Engineer: The starting design is an antibody Fv against the ribonuclease VapC from Hyphomicrobiales.

Target: MTVVDASVAIKWFVEEPNSDAAREVLLTGGFLSAPMHVMAEVARGLLRRRRAGDLSSEDAKTVLARLPAMVALAPMQDPAPLAFDIADRAHVTIYDAFYVALADRQDDVLITADRRLCEGIAATPWEGRIQHLLERASPRGSIQDK

Starting Fv: VH: QVQLQQPGTDLVKPGASVKLSCKASGYTEEVPLFHWVKQRPGQGLEWIGNILSLFNLVNQNEKFKNKATLTVDKSSSTAYMHLSSLTSEDSAVYYCAINVYFSSYWGQGTTLTVSS VL: DIVMTQSQKFMSTSVGDRVSVTCKASQNIRRNLAWYQQKPGQSPKALIYSASNRYSGVPDRFTGSGSGTDFTLTISDVQSEDLTEYFCEQNRNKALTFGGGTKLEIK

Backbone model:
Amino acid sequence: MTVVDASVAIKWFVEEPNSDAAREVLLTGGFLSAPMHVMAEVARGLLRRRRAGDLSSEDAKTVLARLPAMVALAPMQDPAPLAFDIADRAHVTIYDAFYVALADRQDDVLITADRRLCEGIAATPWEGRIQHLLERASPRGSIQDK
Amino acid sequence: QVQLQQPGTDLVKPGASVKLSCKASGYTEEVPLFHWVKQRPGQGLEWIGNILSLFNLVNQNEKFKNKATLTVDKSSSTAYMHLSSLTSEDSAVYYCAINVYFSSYWGQGTTLTVSS
Amino acid sequence: DIVMTQSQKFMSTSVGDRVSVTCKASQNIRRNLAWYQQKPGQSPKALIYSASNRYSGVPDRFTGSGSGTDFTLTISDVQSEDLTEYFCEQNRNKALTFGGGTKLEIK
């Protein structure tokens, strides 16, 4: 299964730059997954937007209720040892490393809109496990420059 | 239990239009992606397009952009496909499908016959 | 569009055998491939998603493998109900396409 993070999931529900590209990930009809803490990260992003006046509390709760139907929430314990190794060797947070670890365990990729996360994983053994949202929309070649 | 209901048959004249329906039931989430698939007698499967009901977002095979129009009624969980300017090439079984709960569910198909 | 080719339109096998159905993509689709089974007069049934993951309720004798451009559906210990048609489908991008199908027949 392809892995997504909160940066992609929020774009589905809140109009932001590249929301169209984020929604195209849904239109492939493939199953998507994320580590369970994606719920907390989406909630944090929605709360920030709520406090900025960009959405209601009701709309934010509706998004949180819908997300598990759109993304398979994976238990954290299985990817945790690999997530630790990634965070220890790469310039990324432990929370971000869980997404990359899950993608590696599933023999698939993480799609993210976070360029800093992509940069942090570049030049590591896991560079093939991450893809920026905009590079997914382009014709494909090598992972590292797309 | 997730189920998709499609009318079993429809008989129409060349040049006419038809609106095919696909009613989904037995799920609690409001985020179905409805796919439409064509199969001519003795032939393979051909993807027509899909519609993501939550955003009313249509994604369609370019081959069918002037033939099929996809819509959805969220309140009844019913997807529709309007086929226009019908010819004998449109005679086929038309399936709808959804993916929910990590499972794939297919309707029984509507057999469309276009004849004079 | 990504063209999906199932080069064998018909394949002969016997109950109890192992048979492999192949599917080739015109470009790299990674693991974005599904397999479907269709019995005469019935709607398609989903077997495999993401190249190798079985849907719930699909017997263990069905195994998907491959990535990139070359994919295989292997049926071990073929049963009489397996002697039907199989389609691959890619979902690498939003322009989904099916393979032409492979029909398994009794030898």

How does it sit?

Analyst: The structures are computed, so every effect on binding is a prediction too. Numbering runs sequentially along each chain. Heavy-chain L52, L54, F55 and L57 cover a largely hydrophobic patch formed by target W12, F13, L26 and L27. Heavy-chain F102 lies against target M1, F31 and A72, and light-chain N91 and L96 meet target T28. Salt bridges join heavy-chain E30 to target R66, and light-chain R31 and K94 to target D107 and E24, respectively.

Engineer: With that as the reference, what does heavy-chain F55W+N59I with light-chain L96H do?

Analyst: Predicted binding is reduced. Tryptophan keeps target W12 and F13 and adds R23 and L26, isoleucine stays on target L27, and histidine hydrogen-bonds to the target T28 backbone. Light-chain N91 loses T28, but the contacts don't single out a cause.

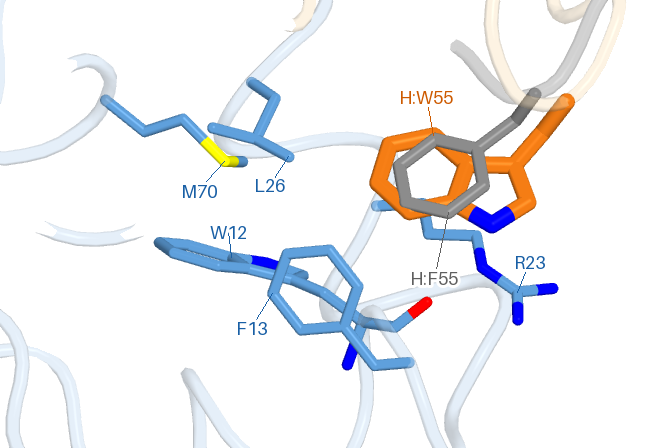
Heavy-chain F55W near target W12, F13, R23 and L26, with the old side chain gray, the new one orange and target residues blue. Dashes in these pictures mark polar contacts in a single prediction; only those that persist from model to model count as bonds in the text.

Engineer: And heavy-chain L33V?

Analyst: It is predicted to weaken binding. Leucine grazes target L26, L27 and G29, while the shorter valine brushes only L26. Even this light contact may help fill the interface.

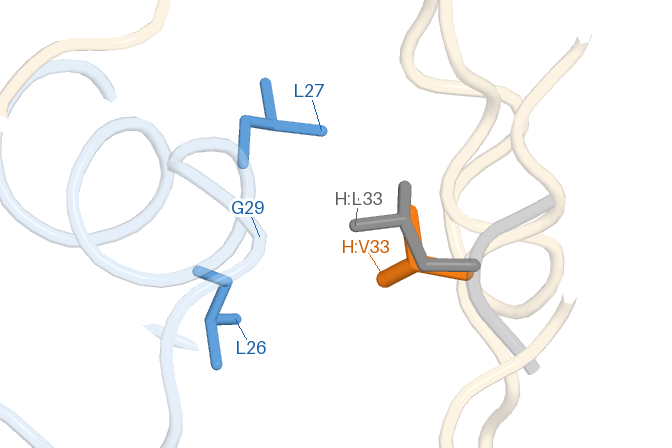
Heavy-chain L33V with target L26, L27 and G29.

Engineer: What about heavy-chain L54K?

Analyst: Predicted binding falls. Leucine rests against target F13 and R66, but lysine finds no stable partner, and neighboring heavy-chain F55 loses target W12 and F13. A positive charge probably sits poorly between an aromatic ring and an arginine.

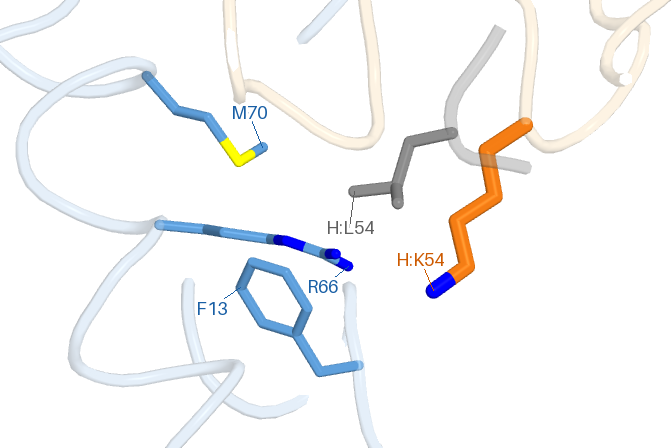
Heavy-chain L54K with target F13, R66 and M70.

Engineer: Next is heavy-chain L52R+N99T with light-chain Y55F.

Analyst: That round is predicted to weaken binding. Arginine gains a hydrogen bond to the target L26 backbone, while threonine loses the one to G29. Threonine and phenylalanine both still touch target F31. The pose moves and the salt bridge to target D107 breaks, with no single mutation clearly responsible.

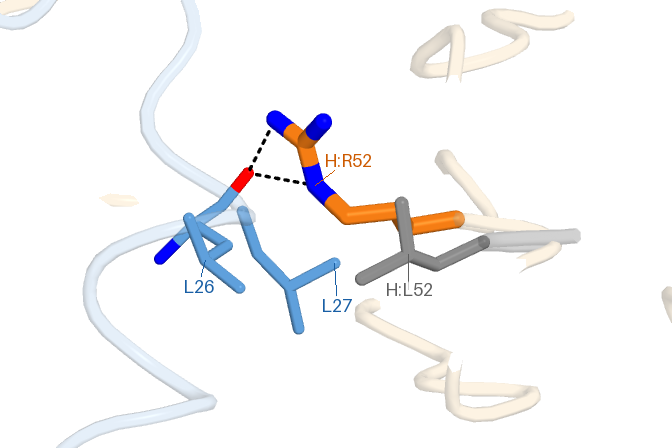
Heavy-chain L52R beside target L26 and L27.

Engineer: How does heavy-chain F102V+S103F with light-chain R31N fare?

Analyst: Predicted binding is greatly reduced. Valine gives up target M1, F31 and A72, and the new phenylalanine next door doesn't replace those contacts. Asparagine trades the salt bridge with target D107 for a hydrogen bond to D108. The pose also shifts, perhaps because separate anchors go at once.

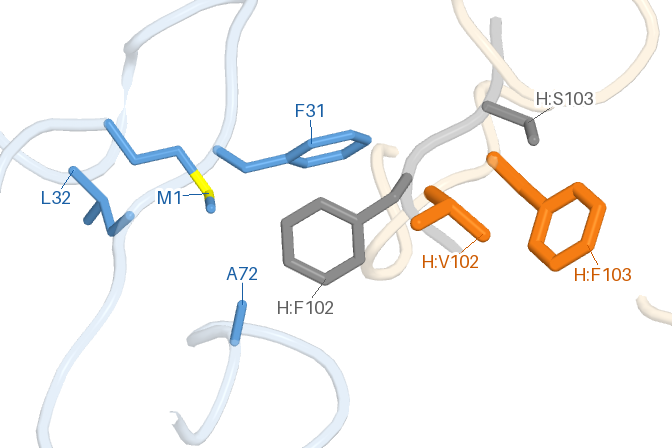
Heavy-chain F102V+S103F with target M1, F31 and A72.

Engineer: What of heavy-chain F55L with light-chain Y49R+L96R?

Analyst: They are predicted to weaken binding severely. The Fv can't be placed reliably, so the new contacts are unknown. The arginines replace residues that lay against target M1, F31 and T28, where burying charge could be costly.

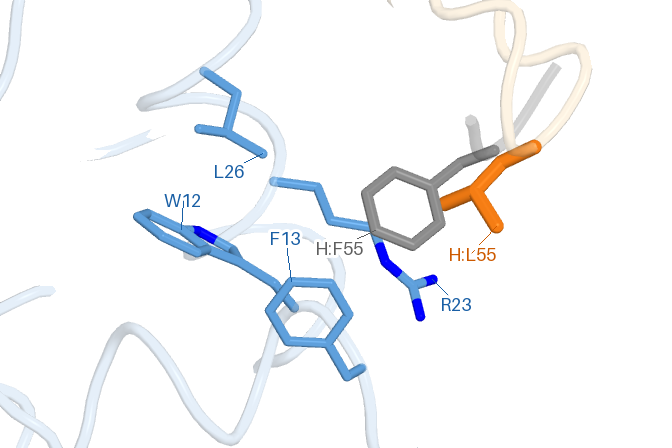
Heavy-chain F55L laid onto the reference pose, near target W12 and F13.

Engineer: And heavy-chain L57A+S103N with light-chain N91R?

Analyst: Predicted binding drops sharply, again without a trustworthy pose. Alanine may be too short to cover target R23 and L27 as leucine does, and arginine may crowd target T28, but these effects can't be separated.

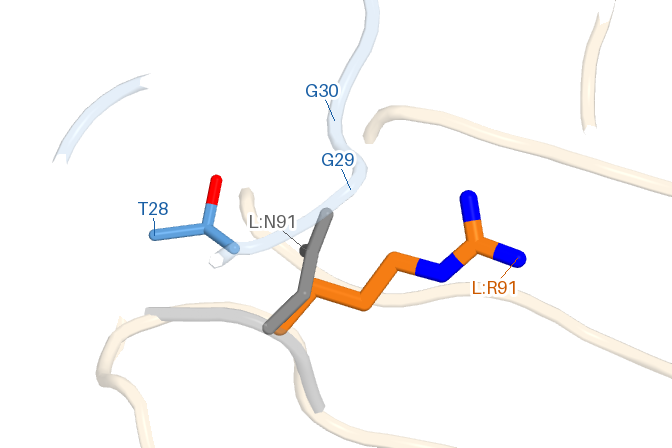
Light-chain N91R laid onto the reference pose, near target T28, G29 and G30.

Engineer: What happens with heavy-chain F55Y?

Analyst: Predicted binding is reduced. Tyrosine hydrogen-bonds to the target W12 backbone and touches R23, but loses phenylalanine's packing against W12 and F13. The salt bridge to target D107 goes too. The new hydrogen bond apparently doesn't repay those losses.

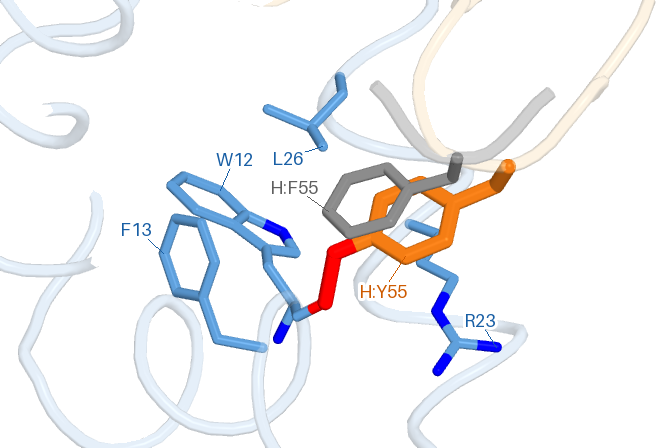
Heavy-chain F55Y among target W12, F13 and R23.

Engineer: And light-chain L96H by itself?

Analyst: It is predicted to weaken binding greatly. Histidine makes no lasting contact, and light-chain N91 also leaves target T28. Heavy-chain N99 and F102 lose their holds on target G29 and F31, respectively. Why histidine reaches T28 in the earlier combination but not here is unclear.

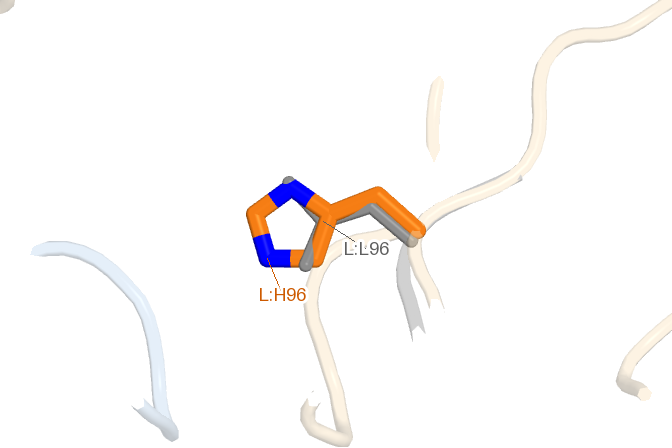
Light-chain L96H, with the old binder laid onto the new pose and no target residue close enough to draw.

Engineer: How about light-chain L96I?

Analyst: Predicted binding declines. Isoleucine loses target T28 and only skims G29. Light-chain R92 gains a salt bridge to target D108 while light-chain R31 loses its bridge to D107. Since isoleucine is leucine's isomer, shape seems to matter here beyond hydrophobicity.

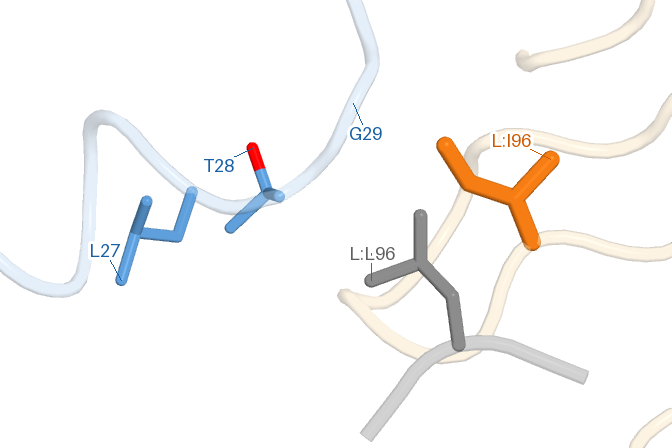
Light-chain L96I near target T28 and G29.

Engineer: Then heavy-chain N50D+L57G with light-chain L96V?

Analyst: Predicted binding is much reduced, and no dependable pose emerges. The original residues all engage target L27 or T28. Aspartate can't donate a side-chain hydrogen bond as asparagine can, and glycine and valine offer less surface, so the mutations may jointly undermine that site.

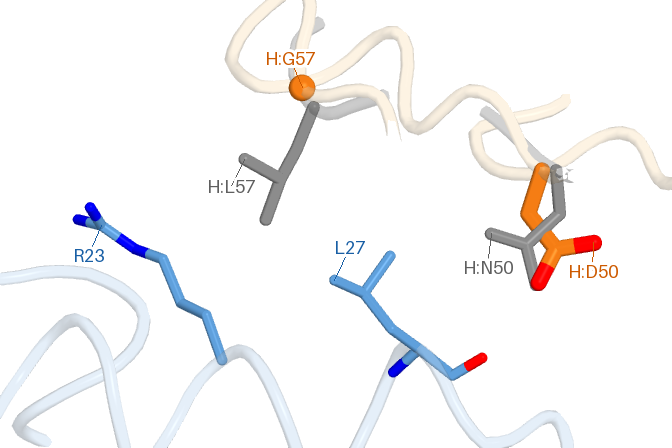
Heavy-chain N50D+L57G laid onto the reference pose, near target R23 and L27.

Engineer: What does light-chain R30L do?

Analyst: It is predicted to strengthen binding, and this design becomes the reference. Leucine keeps the contact with target V109, plausibly a better partner for a nonpolar side chain than for arginine. Light-chain R31 adds contact with target D108, and light-chain R92 gains a hydrogen bond to target Q131.

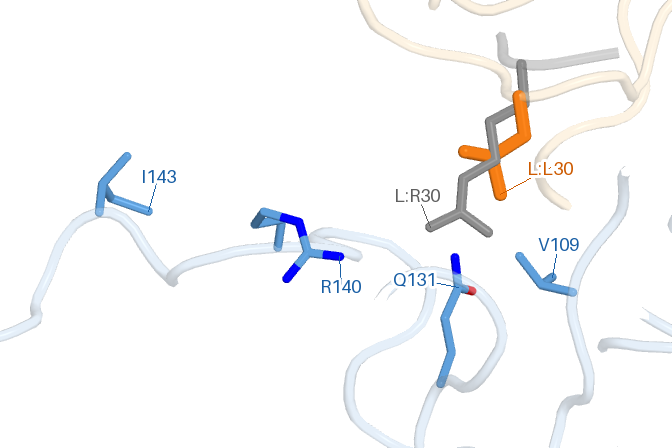
Light-chain R30L with target V109 and Q131.

Engineer: On that reference, what about heavy-chain L52D+F55M+F102V?

Analyst: Predicted binding falls steeply. Aspartate loses target L26, methionine has only glancing contacts with target W12, L26 and M70, and valine keeps target F31 but not A72. The salt bridge to target E24 also breaks. Thinner hydrophobic packing across these sites is a likely cause.

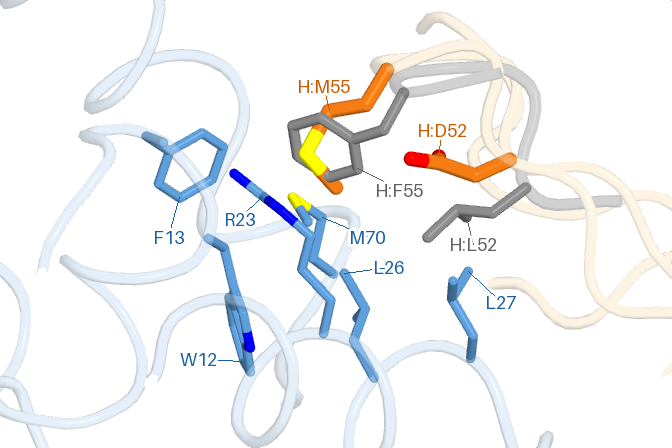
Heavy-chain L52D+F55M with target W12, F13, L26 and L27.

Engineer: And heavy-chain L33V in this background?

Analyst: Here predicted binding is greatly reduced. Leucine now sits against target L27, whereas valine just grazes L26, and heavy-chain F55 loses target F13. The larger penalty may reflect leucine having a firmer contact to lose.

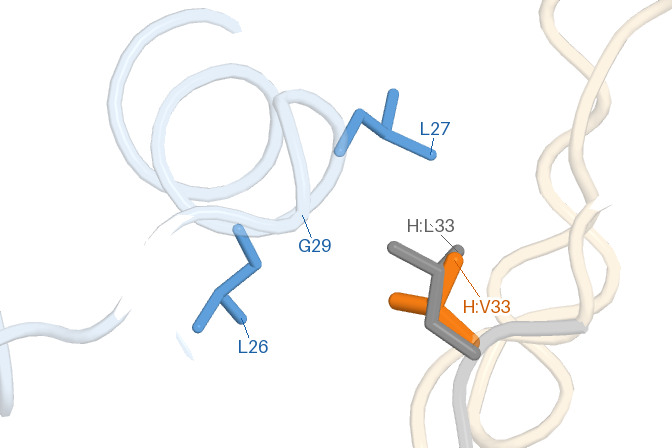
Heavy-chain L33V near target L26, L27 and G29.

Engineer: What comes of heavy-chain E30D+V100I+F102L?

Analyst: Predicted binding is improved, and these mutations join the reference. Glutamate has only slight contact with target R66 in the preceding reference, while aspartate forms a salt bridge with it. Isoleucine edges up to target F31 and A69, where valine had no firm contact. Leucine keeps target F31 and A72 and adds M1. Any of these could contribute.

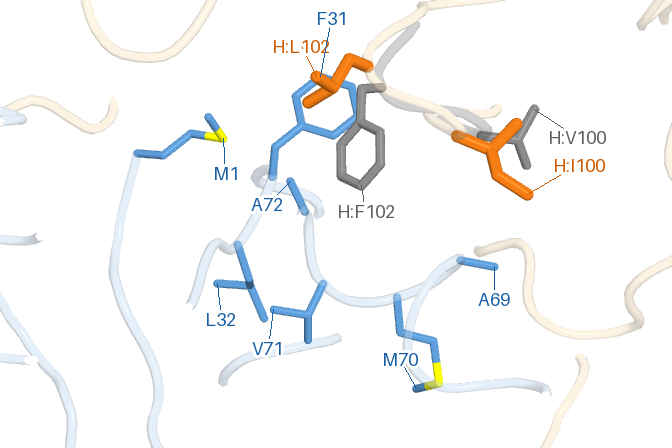
Heavy-chain V100I+F102L with target M1, F31, A69 and A72.

Engineer: And light-chain L96D?

Analyst: It is predicted to weaken binding, so leucine stays. Aspartate loses target T28 and only brushes G29, while heavy-chain L57 loses target L27. The charged, more polar side chain seems unable to reproduce leucine's fit.

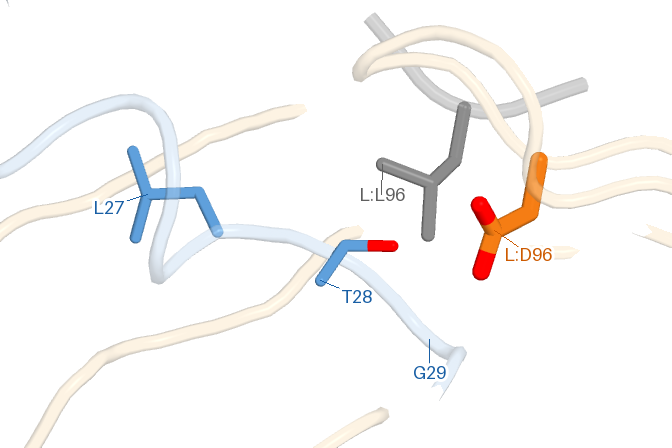
Light-chain L96D near target L27, T28 and G29.

Engineer: Which design is best overall?

Analyst: The one carrying heavy-chain E30D+V100I+F102L and light-chain R30L. Its predicted binding is improved over the start, and its interface is modeled with confidence.

Final Fv: VH: QVQLQQPGTDLVKPGASVKLSCKASGYTEDVPLFHWVKQRPGQGLEWIGNILSLFNLVNQNEKFKNKATLTVDKSSSTAYMHLSSLTSEDSAVYYCAINIYLSSYWGQGTTLTVSS VL: DIVMTQSQKFMSTSVGDRVSVTCKASQNILRNLAWYQQKPGQSPKALIYSASNRYSGVPDRFTGSGSGTDFTLTISDVQSEDLTEYFCEQNRNKALTFGGGTKLEIK

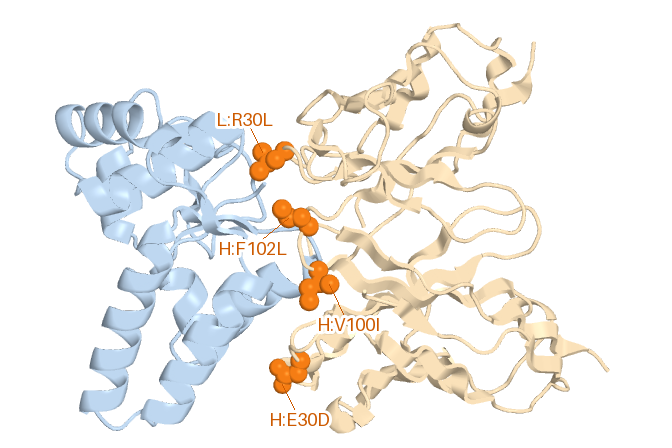
The final complex, with the target pale blue, the binder pale orange and side chains that differ from the start as orange spheres.

Engineer: So what does this target want from a binder?

Analyst: The predictions favor close hydrophobic cover of target W12, F13, L26 and L27, supplied by heavy-chain F55 and leucines at heavy-chain 33, 52, 54 and 57. They favor leucine at light-chain 96 against target T28, and at light-chain 30 against target V109. Heavy-chain 102 needn't be aromatic, since leucine reaches target M1, F31 and A72, though both designs with valine there fare poorly.

Around that core, the favored design has heavy-chain N50 and N99 bonding to the target backbone, and heavy-chain D30 and light-chain R31 and K94 pairing with target R66, D107 and E24, respectively. Evidence for these is less direct, coming from combined mutations or modeled contacts alone.

The predictions argue against shortening the core side chains, putting charge at heavy-chain 54 or light-chain 96, or trading aromatic packing at heavy-chain 55 for a hydrogen bond.